The target is a Gp5/type VI secretion system Vgr protein OB-fold domain-containing protein, of which this sequence may represent a single domain: MNGPPFHGKFRGVVSNNSDPNNMGRIRARVPDVFGENESGWALPALPYAGKSVGLFLIPPANASVWIEFEHGDPEYPVWTGCFWAQGEVPASPANADMKVLKTNVATITINDSAGSGGITIETTAGMKIVMDSSSIEVTNGQGASVKLSGNQVSINSGALEVT

Its binding site is made of loops that mix prolines and aromatic rings with charged side chains. The binder is a helical minibinder of 91 residues, starting from this sequence: MEFDLTDPRQRRRYVDYLRRKLGRDGERYRSAQDDDAEFFEFLDGFLGSMSDEQLRRYFRFKVELYRRPPGYPPDEAYRFARFLEYYDRRR

In silico complex, binder last:
Amino acid sequence: MNGPPFHGKFRGVVSNNSDPNNMGRIRARVPDVFGENESGWALPALPYAGKSVGLFLIPPANASVWIEFEHGDPEYPVWTGCFWAQGEVPASPANADMKVLKTNVATITINDSAGSGGITIETTAGMKIVMDSSSIEVTNGQGASVKLSGNQVSINSGALEVT
Amino acid sequence: MEFDLTDPRQRRRYVDYLRRKLGRDGERYRSAQDDDAEFFEFLDGFLGSMSDEQLRRYFRFKVELYRRPPGYPPDEAYRFARFLEYYDRRR
Repeated sequence: MNGPPFHGKFRGVVSNNSDPNNMGRIRARVPDVFGENESGWALPALPYAGKSVGLFLIPPANASVWIEFEHGDPEYPVWTGCFWAQGEVPASPANADMKVLKTNVATITINDSAGSGGITIETTAGMKIVMDSSSIEVTNGQGASVKLSGNQVSINSGALEVT
Repeated sequence: MEFDLTDPRQRRRYVDYLRRKLGRDGERYRSAQDDDAEFFEFLDGFLGSMSDEQLRRYFRFKVELYRRPPGYPPDEAYRFARFLEYYDRRR
């Protein structure tokens, strides 16, 4: 363990994301700085935040994070980003055409692939909204659906159709 | 400034120095980020894990950090002064 100042980025692992002050803070293990112990509460560095606005996306326990220190001071950690280990990305396939926001229960996907592109919003329960080059469809995966294609609205795969 | 904060008498002198330099307004600051007890427990544990050489380096860093003119939030320096008082009480 070196002493301060601690400049640059340090790899950390989230140990606690239940910030009692509700400021999006986390504690992390950063062995190069704190050895076996957790950091203090690290403030988030976010691309968009203000009073009652922003992106509130707190990494789960065991997620890999980048930790930086205000003025190199180990008492003032900031989590400035996250990274994935091999096999952890939420995109499949994991290529640049796949833009994915995924949580434990829901996924938003924007696929830029030619010929198969579109936007999907779905849950693990099988509820979906899909928009692609030919249609917009809302379905529960169990036979209930509304699909807009061409000049037609189709209910439950054709049980009621309006042109 | 020539403060060796591994020496308890110099720690007390440094606390007095910080309080004089920062004035009374800094004593009223209360961080909304965390409470003093949680912060002091963390910092005491962190310093307790250090070798003597690491601790001297840490204290030199803090003395240099707070030597700078104000443009730097004084509340962190006051919190550190309160921490040093806490640290002394546990010895």

Every structure and binding outcome here comes from prediction, and none has been measured. Each mutant is built on and compared with the template, the best design so far.

The first swap, Q33E, lies in a binder loop, where Gln33 makes backbone hydrogen bonds to the target's Asn21 and Arg25 and rests against target Leu43. The binder bearing Q33E is predicted to perform far worse than the template. No bound arrangement can be modelled with confidence, so the cause is uncertain, though a negative charge may be unwelcome here.

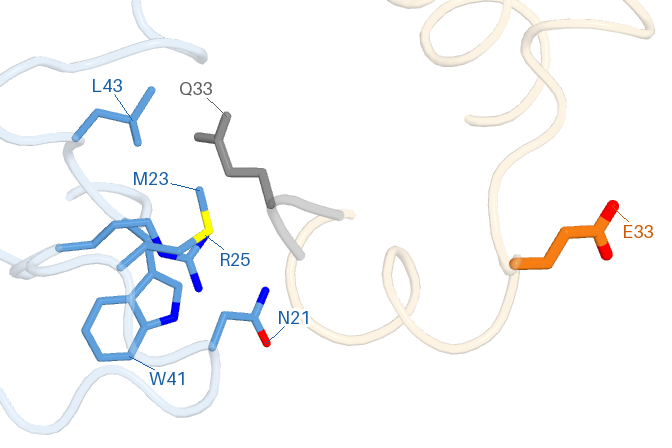
Q33E is overlaid on the template's pose near target Asn21, Arg25 and Leu43, with the old side chain gray, the new one orange and target residues blue. Throughout, dashed lines are the polar contacts of just the one model drawn; some don't hold up in repeat predictions, and the text doesn't count them.

F80I alters helix 5, where the binder's Phe80 only grazes target Glu75. Predicted binding goes down. The mutant has no reliable placement, and so slight a contact hardly explains the loss. The ring may instead support the binder's own fold.

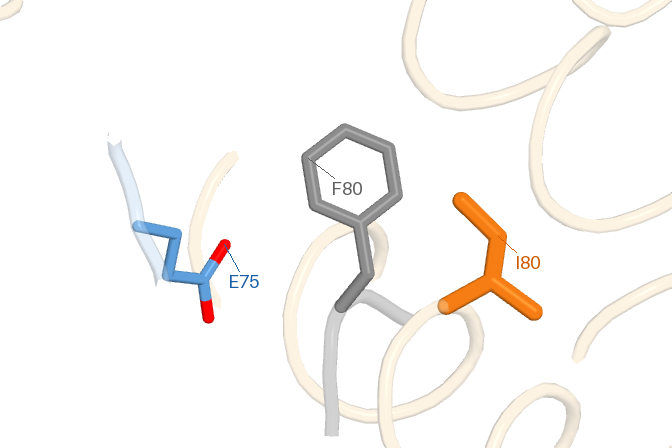
F80I is shown with target Glu75.

The next mutant pairs F39M in helix 3 with K62H in helix 4. The binder's Phe39 lies against target Glu75, while its Lys62 forms salt bridges with target Asp73 and Glu75. Modelled binding under these swaps is severely impaired, and no convincing complex emerges. Histidine, shorter than lysine and mostly uncharged, probably cannot sustain those bridges, although either swap could be responsible.

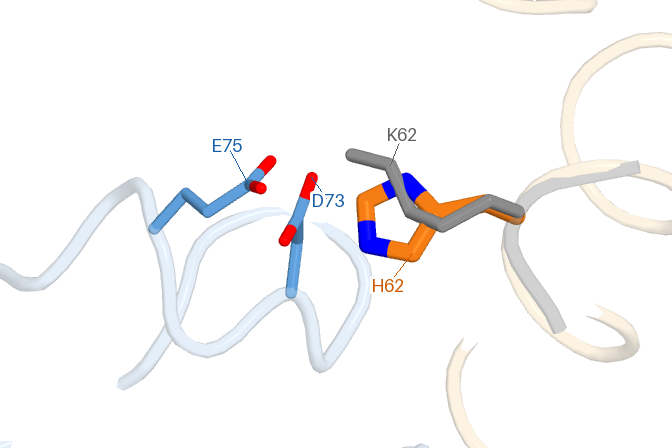
K62H is overlaid on the template's pose beside target Asp73 and Glu75.

Y58A and R79K also come together. The binder's Tyr58, in helix 4, contacts target Pro4 and Glu75 and hydrogen bonds to the latter, while its Arg79, in helix 5, brushes target Tyr76. The computed verdict is a much poorer binder, with no dependable pose. Removing the tyrosine ring is the more drastic change, but its effect is not isolated.

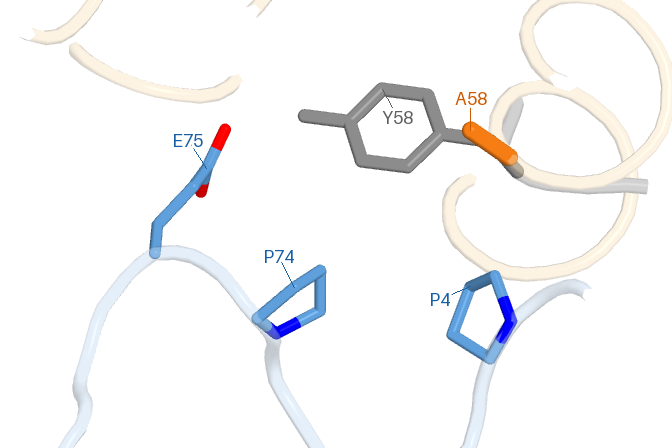
Y58A is overlaid on the template's pose near target Pro4, Pro74 and Glu75.

Another mutant replaces the same tyrosine through Y58M and adds F46I in helix 3, where the binder's Phe46 sits against target Phe34 and Pro74. This binder is predicted to fall far short of the template, and its contacts are unresolved. Both replacements are hydrophobic, which suggests that at least one position also needs the size or flat face of a ring.

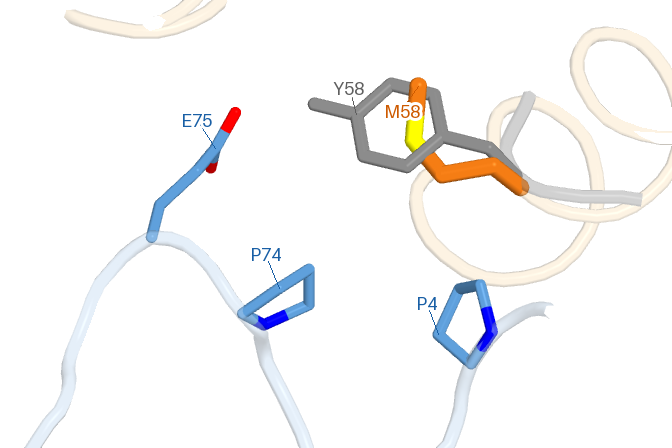
Y58M is overlaid on the template's pose near target Pro4, Pro74 and Glu75.

R79I changes only the binder's Arg79, with its light touch on target Tyr76. Computed binding falls, and the mutant cannot be placed with confidence. The original contact offers little explanation, although a beta-branched residue such as isoleucine may suit the helix less well.

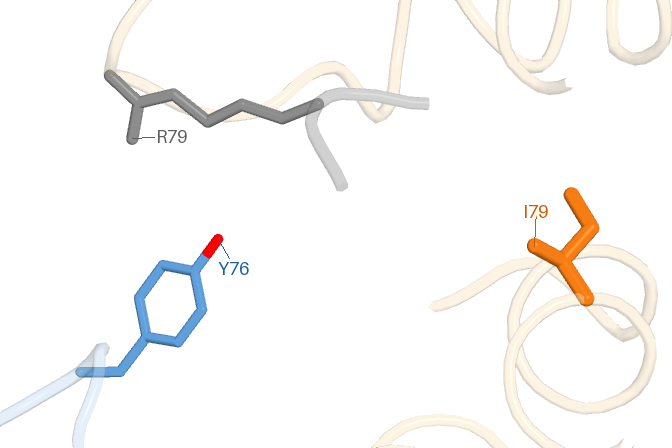
R79I is overlaid on the template's pose beside target Tyr76.

F80R puts a positive charge in place of the binder's Phe80, at the edge of target Glu75. Predicted binding is greatly impaired. No trustworthy pose results, despite the prospect of pairing opposite charges. Since isoleucine also loses ground here, the phenyl ring itself seems to matter.

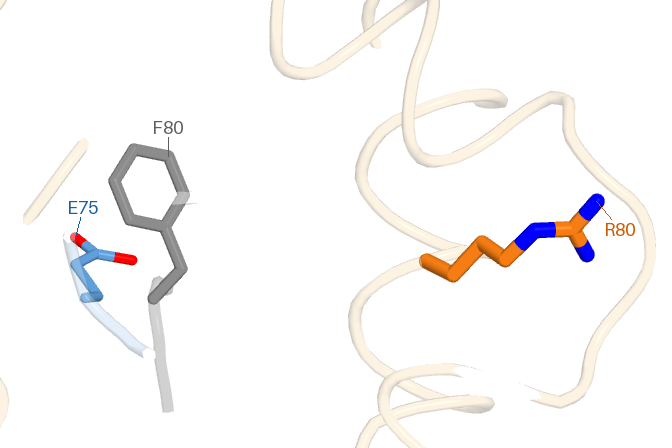
F80R is overlaid on the template's pose beside target Glu75.

F42V shrinks the binder's Phe42, which reaches from helix 3 to target Phe34, Ser39 and Gly40. The prediction is a roughly equivalent binder, so the starting design remains the template. Valine only skims target Arg27, Glu38, Ser39 and Gly40. Meanwhile, the binder's own Glu38 gains a salt bridge to target Arg27 and its Phe39 meets target Tyr76, which may offset the missing ring.

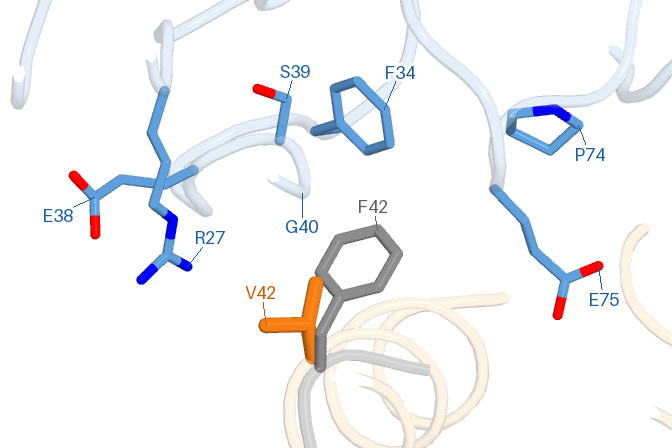
F42V is shown with target residues including Arg27, Phe34, Ser39 and Gly40.

E76Q removes the charge from the binder's Glu76, which leans from helix 5 onto target Tyr76. The binder bearing E76Q is predicted to outperform the template, and takes its place. Gln76 keeps the tyrosine contact, and binder Phe42 now also touches target Glu75. A neutral amide plausibly eases repulsion from nearby target Glu70 while preserving the side chain's reach.

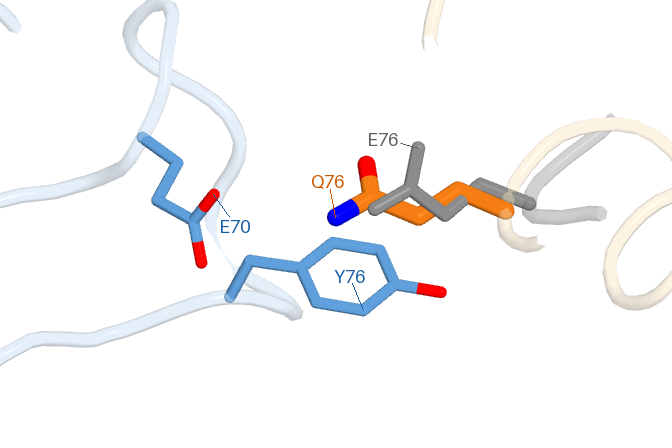
E76Q is shown with target Glu70 and Tyr76.

F61Y and Q76Y introduce two tyrosines. The binder's Phe61, in helix 4, nestles against target Pro4, Pro5 and Asp73, and its Gln76 against target Tyr76. Expected binding drops sharply, leaving no credible bound structure. The added hydroxyl at position 61 may crowd the target, or a ring may fit poorly at position 76, and this mutant cannot distinguish the two.

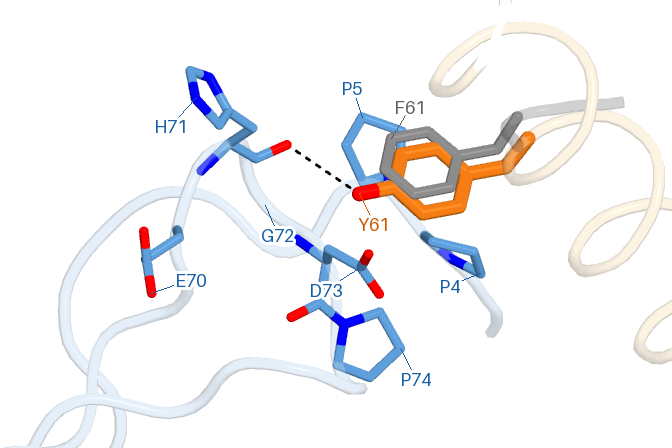
F61Y is shown with target Pro4, Pro5 and the stretch from Glu70 to Pro74.

F42D places a small acid where the binder's Phe42 touches target Phe34, Ser39, Gly40 and Glu75. Modelled binding is roughly preserved, and the template stays unchanged. Binder Asp42 and Glu38 both form salt bridges with target Arg27, while binder Asp34 loses one with target Arg25. As with valine, charge pairing appears to compensate for lost packing.

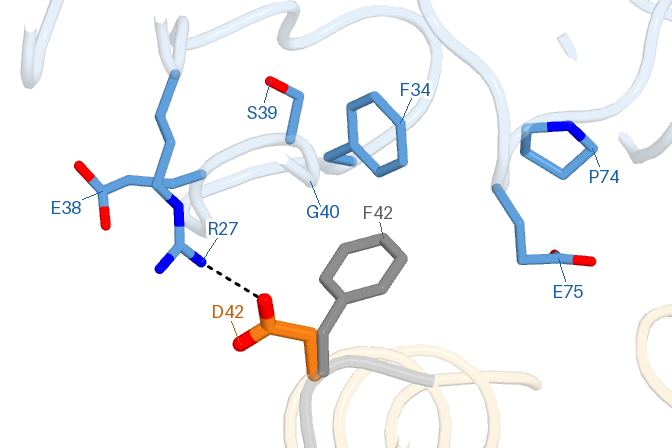
F42D is shown with target residues including Arg27, Phe34, Ser39 and Gly40.

E38Y replaces the binder's Glu38, a helix 3 residue that hydrogen bonds to target Trp41. The computed verdict is a poorer binder. Tyrosine nevertheless lies against target Arg27 and Trp41 and hydrogen bonds to the arginine. These contacts do not explain the decline, though an acid may be better suited to the neighbourhood of that positive charge.

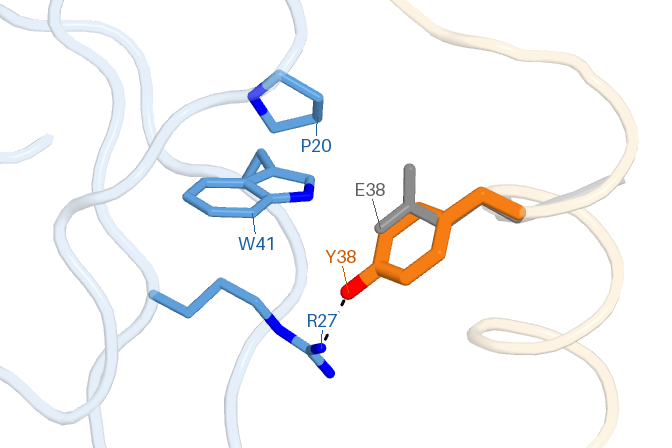
E38Y is shown with target Pro20, Arg27 and Trp41.

Q76T shortens the binder's Gln76, the partner of target Tyr76. This binder is predicted to underperform the template by a wide margin. Threonine keeps the contact, and binder Tyr72 gains packing against target His71 and a hydrogen bond to target Asp73, while binder Phe42 parts from target Glu75. So large a loss is not evident from these changes, but a short, beta-branched residue may unsettle helix 5.

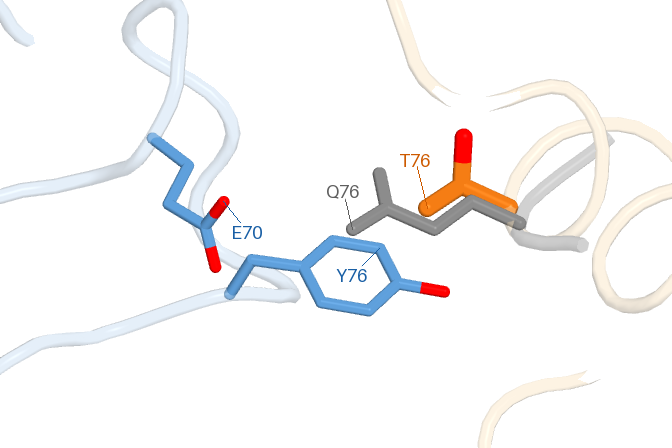
Q76T is shown with target Glu70 and Tyr76.

E38D and Q76R together change the binder's Glu38, hydrogen bonded to target Trp41, and its Gln76, resting on target Tyr76. Predicted binding goes up, and both swaps pass into the template. Asp38 makes only glancing contact with target Pro20 and Trp41, whereas Arg76 retains the tyrosine contact and adds a salt bridge to target Glu70. That bridge is a plausible contributor, consistent with the earlier benefit of removing an acid here, but neither swap is tested alone.

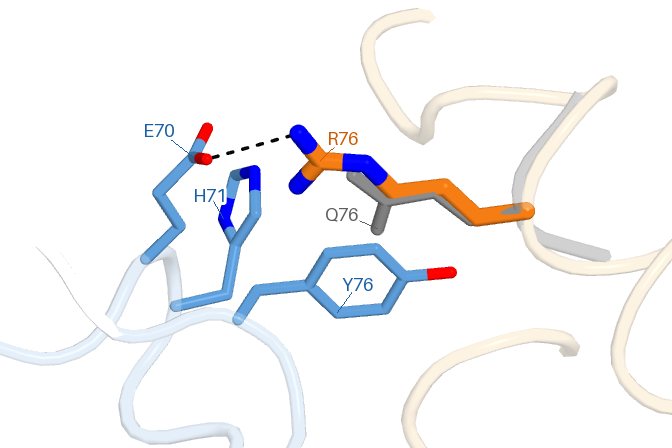
Q76R is shown with target Glu70, His71 and Tyr76.

F39N puts a small amide in place of the binder's Phe39, which in this template lies against target Glu75 and Tyr76. Modelled binding is improved, and the mutant becomes the template. Asn39 both touches and hydrogen bonds to Glu75, while binder Phe42 loses its contact with that glutamate and binder Tyr58 its hydrogen bond to it. The carboxylate probably favors a hydrogen bond donor at position 39 over a nonpolar side chain.

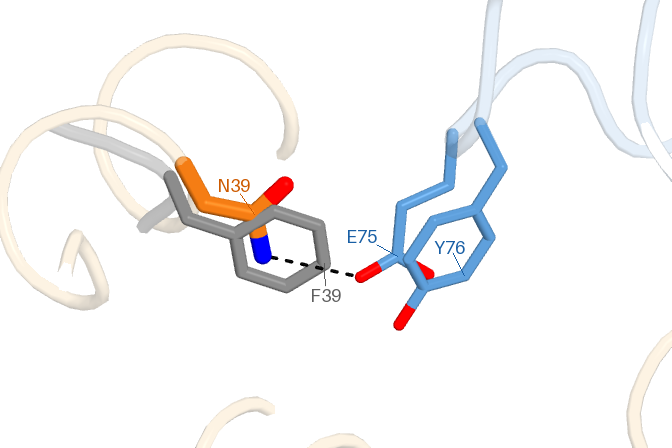
F39N is shown with target Glu75 and Tyr76.

L43R introduces a positive charge in helix 3, where the binder's Leu43 presses against target Glu75. The prediction is a far weaker binder. Arginine finds no lasting contact with the target, and the pose shifts. Binder Gln33 gains contact with target Leu43, and binder Asp36 bonds to target Asn21 and Arg25. However, the binder loses the salt bridge from Asp35 to target Arg25, the hydrogen bond from Asn39 to target Glu75, and the packing of Arg57 against target Gly3. Leucine's compact, nonpolar shape may help seat the helix.

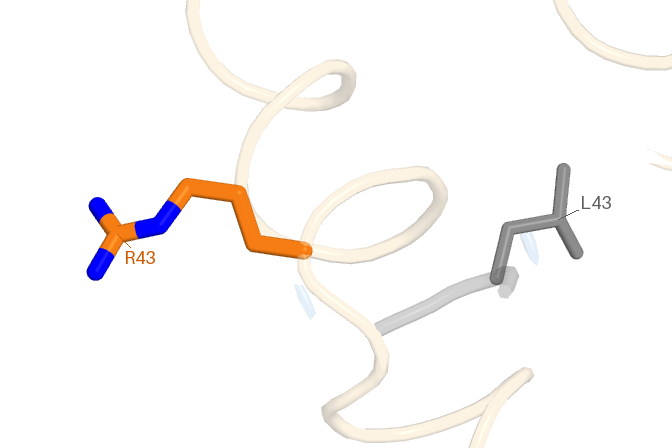
L43R is shown with the old binder overlaid on the new pose.

The best design overall carries E38D, F39N and E76R relative to the start. It is predicted to bind far better than the starting design, through a confidently modelled interface, and has this sequence: MEFDLTDPRQRRRYVDYLRRKLGRDGERYRSAQDDDADNFEFLDGFLGSMSDEQLRRYFRFKVELYRRPPGYPPDRAYRFARFLEYYDRRR

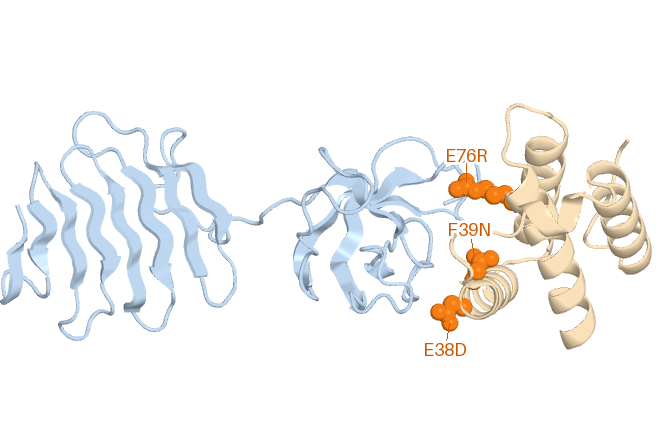
The final complex is shown with the target pale blue, the binder pale orange and the side chains that differ from the start as orange spheres.

The predictions favor a binder that lays aromatic rings against this target's proline-bearing loops. Binder Phe46 meets target Phe34 and Pro74, binder Tyr58 meets target Pro4 and Pro74, and binder Phe61 meets target Pro4, Pro5 and Asp73. These rings are best retained, although each is changed only in double mutants. Around them, the binder's Leu43 covers target Glu75, its Leu65 and Tyr72 flank target His71, and its Arg57 hydrogen bonds to the backbone of target Pro4.

They also favor polar partners matched to the target's charges: lysine at binder position 62 for target Asp73 and Glu75, asparagine at 39 for target Glu75, and aspartate at 35 for target Arg25. Position 76 does best with a long, nonacidic side chain, with arginine reaching target Glu70 in a design that also has aspartate at 38. Position 42 is more tolerant, accepting valine or aspartate in place of phenylalanine.

In the binder, the predictions argue against glutamate at 33, tyrosine at 38, threonine at 76, isoleucine at 79 or 80, and arginine at 43 or 80. A nearby acid on the target is not reason enough to add a positive charge, and a residue that scarcely meets the target may still be worth keeping.